Side-chain replacements in a minibinder for an Arm DNA-binding domain

The target is an Arm DNA-binding domain-containing protein from Flavobacteriales, or possibly one domain of it: MQTSKTFSIHFWLSAAKKKDDIAPLYARITVNGKRAEISLKRYLSVTYWDPIAKRAKPRTPNATALNAYLDQVYADLLECQKQLLSEFKLVTA

The starting binder has 84 residues: HSRLSEELRRRKEEAVYDKVDIFLLHRLAYEVQLSLVERMLREDGISEEERRRRRERIDRGYENFLRRFERSAERLRRFLRLPQ

Structure prediction before any mutation:
Amino acid sequence: MQTSKTFSIHFWLSAAKKKDDIAPLYARITVNGKRAEISLKRYLSVTYWDPIAKRAKPRTPNATALNAYLDQVYADLLECQKQLLSEFKLVTA
Amino acid sequence: HSRLSEELRRRKEEAVYDKVDIFLLHRLAYEVQLSLVERMLREDGISEEERRRRRERIDRGYENFLRRFERSAERLRRFLRLPQ
């Protein structure tokens, strides 16, 4: 298996889908140029989101809890990616 | 022309890696969706019935992907066996 040049997971708030300044939060997974976007079924004001840090801004409502959850999801997905790559190596030999 | 033969070999390799990338992408998306349902139970207070219903839908969607993936994998195997 060729080593992937791009693998990333990040979270983004869809301002294009905002309603009354509240927008849905998504997880975007990229594997070598292919993307999947999954709604996290969580909504927050566009002014509470830091699109550069890809996290809720400090001192906004529930920011600490939300960012901790996002960190946990990110870590879990990295572990899953590591396990899947190992399984593919065993199968594709 | 040697360049054409090498290009076909490269295209076969790319097709295999694309298949692997597609599977990895869908498996990771599936894991995110499962994690989301667990968060909704703990944080948003959805019922156990709602949790089961959402998980069943997620599982069905992934199973549908796996069936399509296996069909696509068989087509790829036939392509890889074609002479250059």

The target site combines nonpolar strand residues (Ile29, Val31, Ile38) and helix residues (Leu77, Leu84, Leu85, Phe88) with Asn32, Lys34, Lys41, Arg42 and Tyr69. All structures and binding effects here are inferred by computation, not observed. Each mutant is made from, and compared with, the best binder so far, called the incumbent.

Is binding preserved when binder Leu24 changes to Met? Preserved and improved, by prediction. The starting design has no reliable placement, whereas Met24, in the binder's first helix, rests against target Gln81, Leu84, Leu85 and Phe88. Its flexible, unbranched chain may fit this largely nonpolar patch better. This mutant becomes the incumbent.

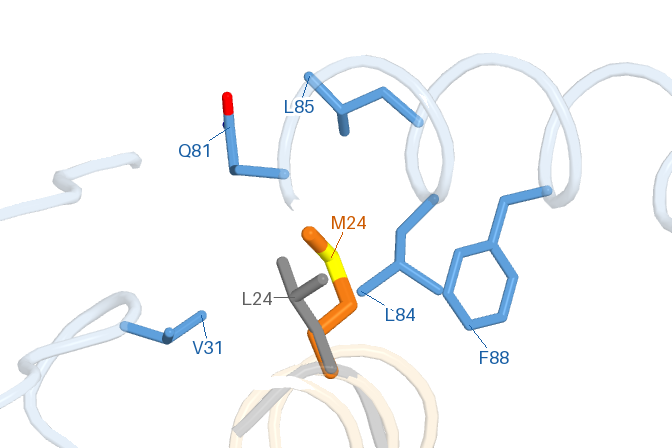
Leu24 to Met, with the old side chain gray, the new one orange and target Val31, Gln81, Leu84, Leu85 and Phe88 blue. Only one of the repeated predictions is pictured each time, with dashes for its possible hydrogen bonds; the text follows the consensus of the predictions, so the two can differ.

Is binding worse or better with Asp18 to Ser and Phe23 to Asp? Far worse, as modelled, with no dependable pose. Asp18's salt bridge to target Lys34 and Phe23's packing against target Leu84 and Phe88 both go, and either loss could matter.

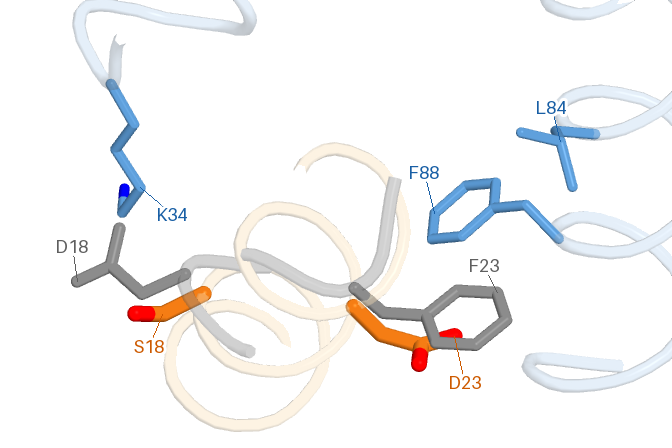
Asp18 to Ser and Phe23 to Asp, near target Lys34, Leu84 and Phe88.

Is Asp21 to Asn worth making? Probably not; predicted binding falls sharply. Asp21 lies against target Val31 and Lys34 and hydrogen-bonds to Asn32, while the mutant cannot be placed reliably. Asparagine is similar in size, so losing charge near the lysine may contribute.

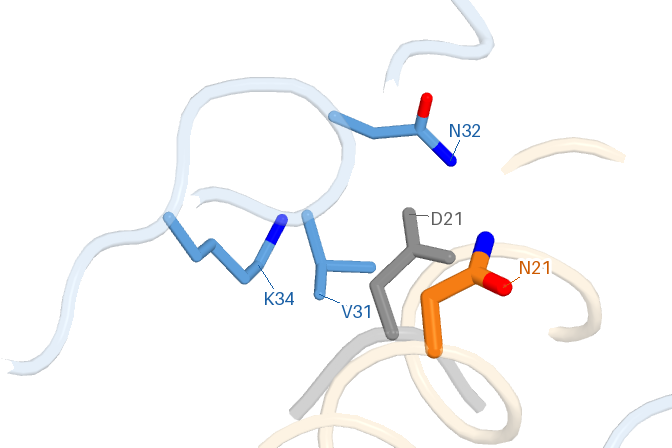
Asp21 to Asn, overlaid on the earlier pose beside target Val31, Asn32 and Lys34.

Does binding survive Asp18 to Tyr? It is predicted to weaken. Tyrosine still touches target Lys34 but cannot form the salt bridge, suggesting that the charge pair helps. Binder Phe23 also loses contact with target Phe88.

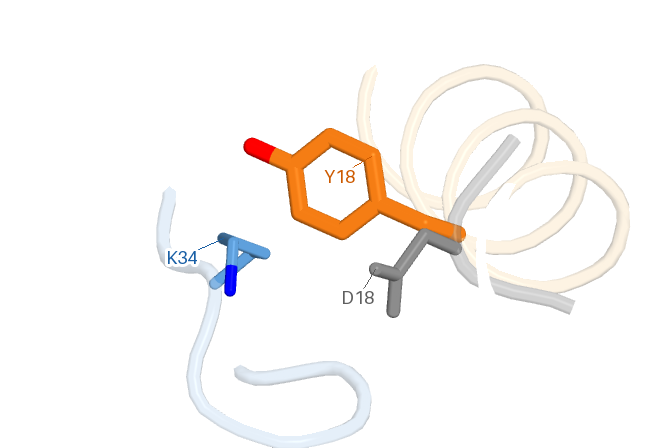
Asp18 to Tyr, beside target Lys34.

Do Asp21 to Gln and Arg39 to Val make binding worse or better? Much worse, by prediction, and the pose becomes uncertain. The original residues meet target Asn32 and Tyr69 respectively, so two distant parts of the interface may suffer together.

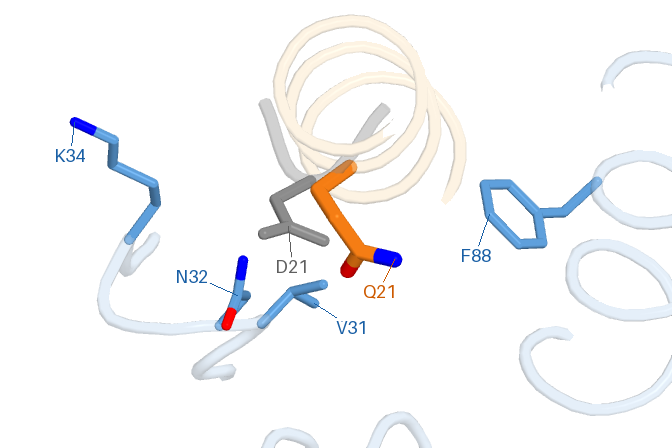
Asp21 to Gln, near target Val31, Asn32 and Lys34.

Are Glu31 to Asp and Gln33 to His worthwhile? Probably not; a large loss is expected. In the incumbent, Glu31 touches target Cys80 and Gln33 only grazes target Ile38. The mutant has no settled pose, and these modest contacts leave the cause unclear.

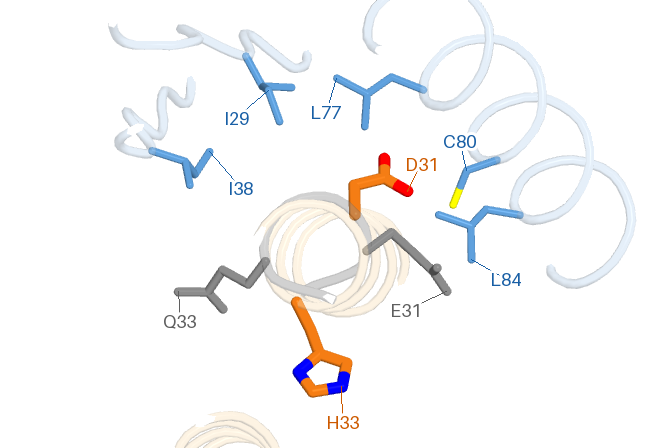
Glu31 to Asp and Gln33 to His, overlaid on the earlier pose near target Ile38 and Cys80.

Is binding preserved with Arg27 to Trp and Glu43 to Thr? No, computed binding drops steeply, leaving no trustworthy placement. Arg27 lies on target Leu84, and Glu43 pairs with target Arg42. The bulky ring, the lost salt bridge or both could be responsible.

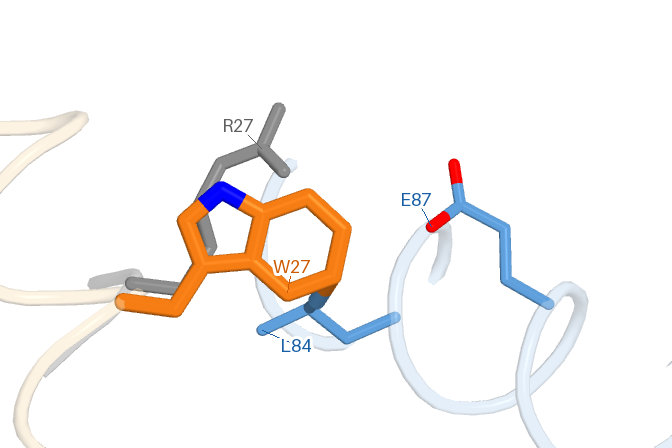
Arg27 to Trp, near target Leu84 and Glu87.

Is binding worse or better with binder Gln84 to Tyr? Neither; the prediction is about unchanged. This terminal loop position makes no lasting target contact in either form. Binder Tyr17 and Met24 gain contacts with target Met1 and Val31 respectively, but the incumbent stays.

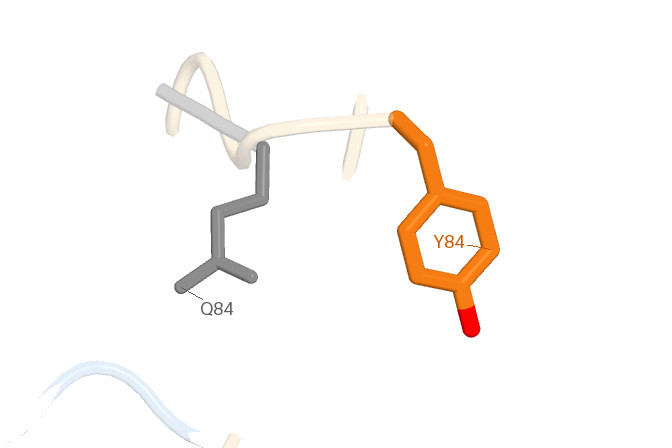
Gln84 to Tyr, with the old binder overlaid on the new pose and no target residue nearby.

Would Phe23 to Asp with Leu28 to Met pay off? Probably not; predicted binding is far weaker and the pose unresolved. Phe23 covers target Leu84 and Phe88, while Leu28 nestles among target Phe7, Ile29, Leu77, Cys80 and Gln81. Either replacement could upset this mostly nonpolar packing.

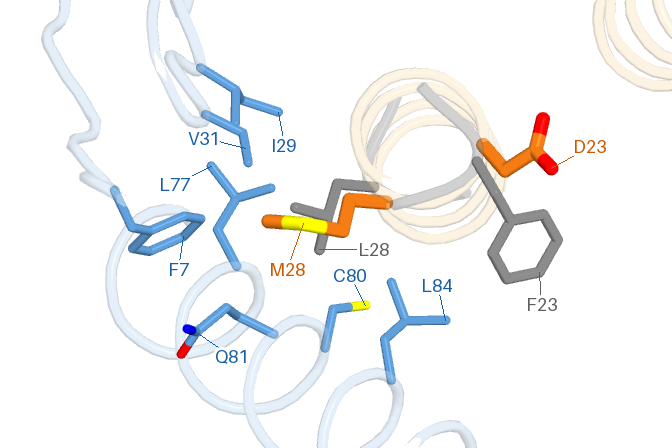
Phe23 to Asp and Leu28 to Met, near target Phe7, Ile29, Leu77 and Leu84.

Does binding hold up with Leu25 to Phe? No, it is predicted to fall greatly. Leu25 fits against target strand residues Ile29, Val31, Lys34, Arg35 and Ala36. The mutant lacks a credible pose, perhaps because a rigid ring is too large here.

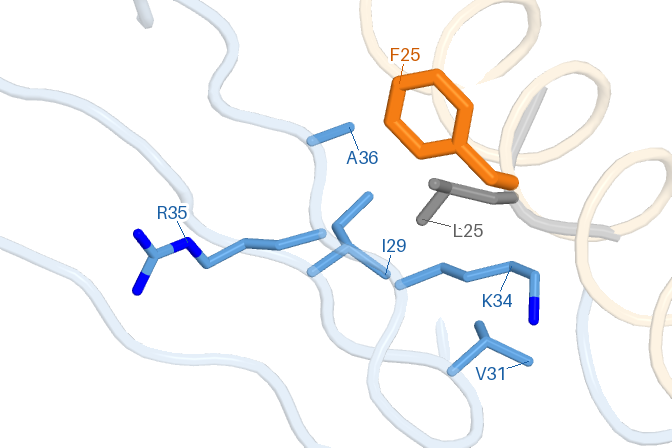
Leu25 to Phe, overlaid on the earlier pose against target Ile29, Val31 and Ala36.

Is binding worse or better with Gln33 to Met? Far worse, as computed, with no clear docking position. Gln33 only brushes target Ile38, so its contacts do not explain the loss.

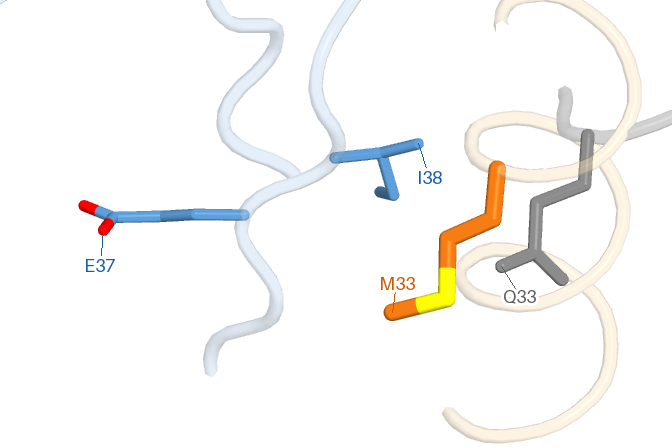
Gln33 to Met, overlaid on the earlier pose near target Glu37 and Ile38.

Are Phe23 to Glu and Glu43 to Ser worth trying? Probably not; binding is predicted to fall, and placement is uncertain. A charge replaces the ring facing target Leu84 and Phe88, and the salt bridge to target Arg42 goes. Both are plausible costs.

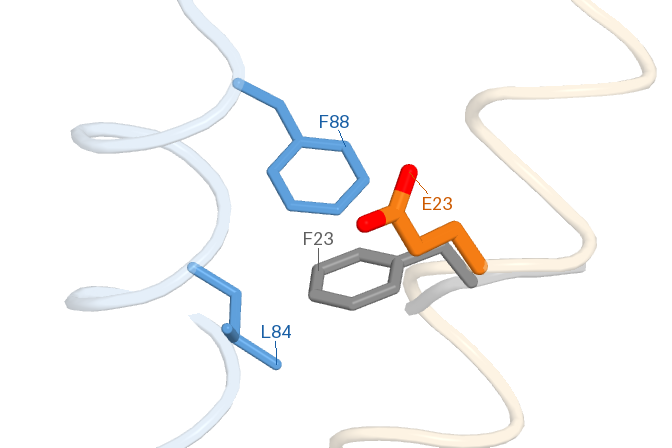
Phe23 to Glu, beside target Leu84 and Phe88.

Is binding preserved with Met24 to Leu and Glu31 to His? No, a large reduction is predicted. Met24's packing around target Leu85 and Glu31's against target Cys80 give way to an undefined pose. This echoes the starting design with Leu24, though histidine may contribute too.

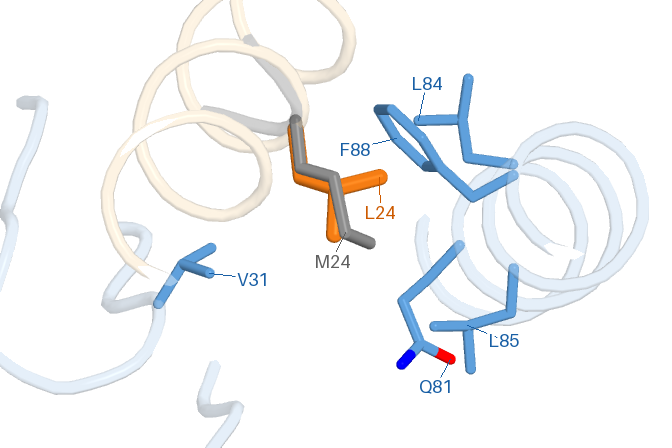
Met24 to Leu, overlaid on the earlier pose near target Leu84, Leu85 and Phe88.

Is binding worse or better with Phe23 to Trp and Met40 to Val? Better, by prediction, and both enter the incumbent. Trp23 keeps target Leu84 but not Phe88. Position 40 trades target Lys41 for packing against Arg42 and Tyr69 and a backbone hydrogen bond to Arg42. Binder Arg27 gains target Cys80, and binder Glu31 reaches target Leu77 while nearing the like-charged Asp76. The repacking may help, but neither replacement can take sole credit.

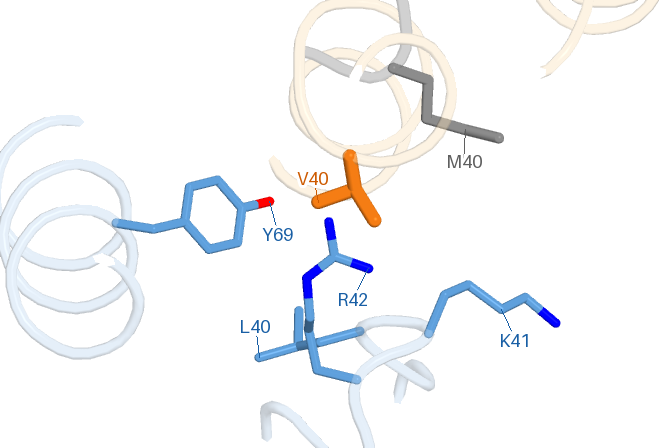
Met40 to Val, near target Lys41, Arg42 and Tyr69.

Is Ser35 to Asp with Val40 to Met worth it? Probably not; modelled binding plunges, with no convincing pose. Ser35's hydrogen bond to target Tyr69 and Val40's contacts with target Arg42 and Tyr69 disappear. Since earlier incumbents accommodate Met40, the larger, charged residue at 35 is the likelier cause.

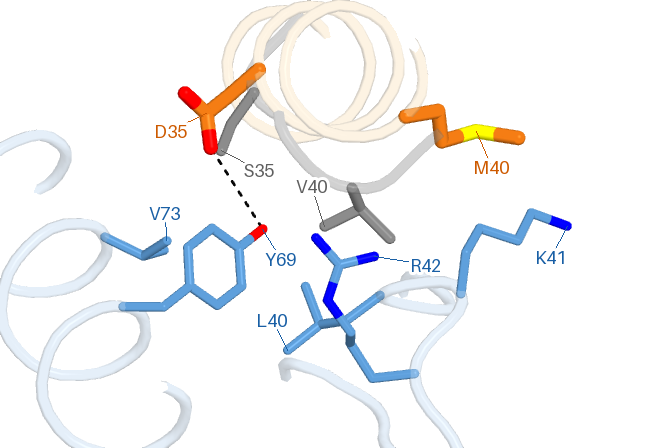
Ser35 to Asp and Val40 to Met, near target Arg42, Tyr69 and Val73.

Is binding preserved with Asp21 to Ser and Val40 to Met? Preserved and improved, as predicted, so both carry forward. Ser21 keeps the hydrogen bond to target Asn32, and Met40 returns from target Arg42 to Lys41. Binder Met24, Glu31 and Leu36 gain target Val31, Cys80 and Lys41 respectively, and Glu31 no longer sits near target Asp76, possibly easing repulsion. Charge at 21 thus appears dispensable here, given a small hydrogen-bonding side chain.

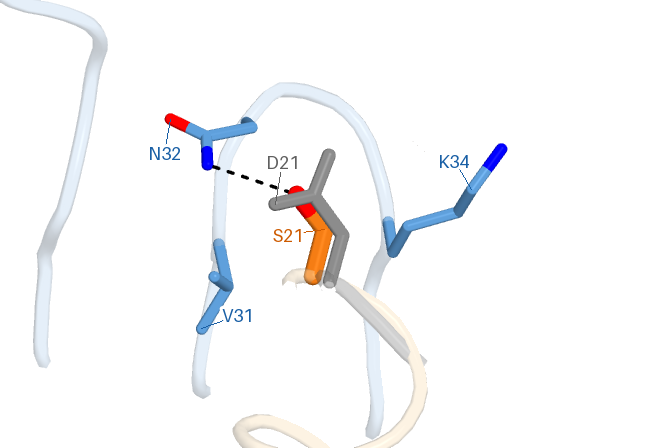
Asp21 to Ser, beside target Val31, Asn32 and Lys34.

Do Ile22 to Thr and Leu36 to Ile make binding worse or better? Better, as computed, and the incumbent takes both. Position 22 still touches target Lys34, and 36 still touches target Leu40 and Lys41. Binder Arg39 gains a hydrogen bond to the backbone of target Lys41, while binder Asp44 loses its salt bridge to target Arg42. A subtle reseating of the helix may explain the gain.

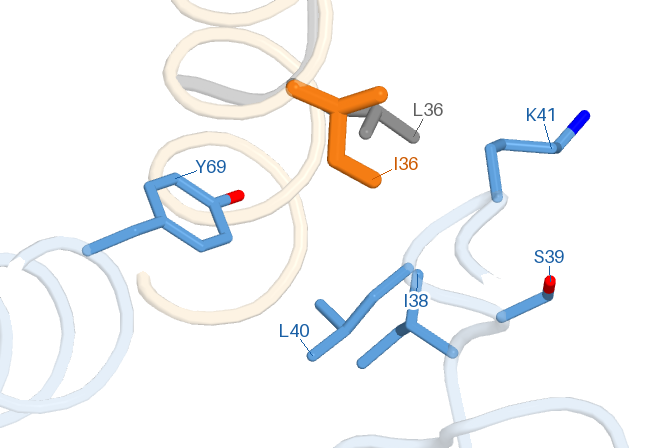
Leu36 to Ile, near target Ile38, Leu40 and Lys41.

Would Asp18 to Tyr with Met24 to Arg be worthwhile? Probably not; weaker binding is expected. Tyr18 reduces the salt bridge with target Lys34 to simple contact. Arg24 keeps target Val31 and Leu84 but loses Leu85, and binder Ser21 stops packing against target Asn32. Tyr18 is already unfavorable alone, and charge on the nonpolar patch may add to that.

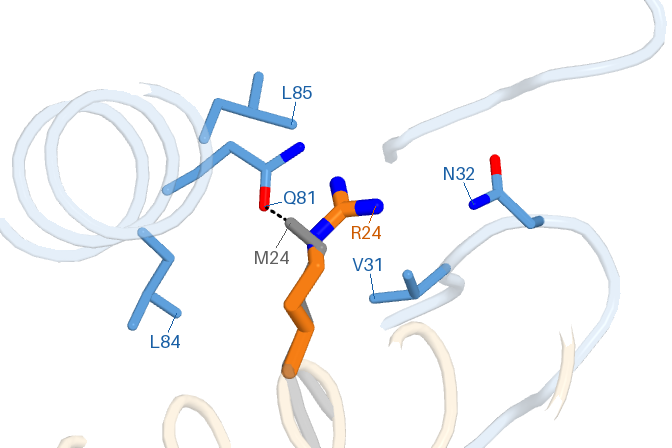
Met24 to Arg, near target Val31, Leu84 and Leu85.

The best design overall carries Asp21 to Ser, Ile22 to Thr, Phe23 to Trp, Leu24 to Met and Leu36 to Ile. It has a confidently modelled interface and far better predicted binding than the start: HSRLSEELRRRKEEAVYDKVSTWMLHRLAYEVQLSIVERMLREDGISEEERRRRRERIDRGYENFLRRFERSAERLRRFLRLPQ

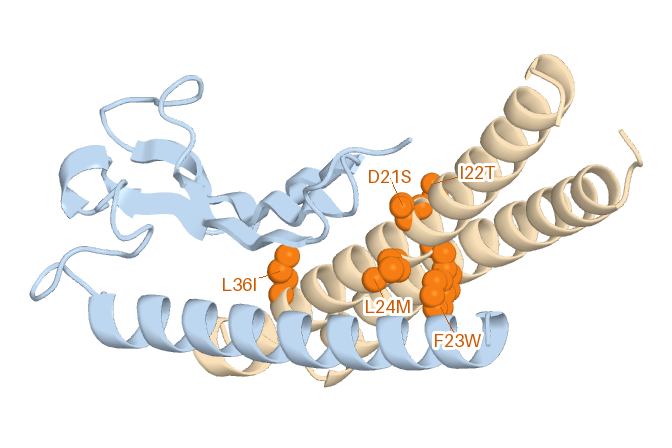
The final complex, with the target pale blue, the binder pale orange and side chains that differ from the start as orange spheres.

What does this target want from a binder? The predictions favor one long helix with a nonpolar middle: an aromatic residue at 23 against target Leu84, flexible methionine at 24, leucine at 25 on the target's strands, and leucine at 28 between its strands and helix. Of the retained replacements, only Met24 shows a predicted benefit on its own.

Around that core, they favor acids at 18 and 43 facing target Lys34 and Arg42, small hydroxyl side chains at 21 and 35 for target Asn32 and Tyr69, and arginine at 39 to hydrogen-bond with the target's backbone. Binder Thr22 and Ile36 are favored as a pair.

The predictions disfavor binder Tyr18, Asn21, Phe25 and, for unclear reasons, Met33. Acids at 23 or 35 and arginine at 24 also look best avoided, although that evidence comes only from paired replacements.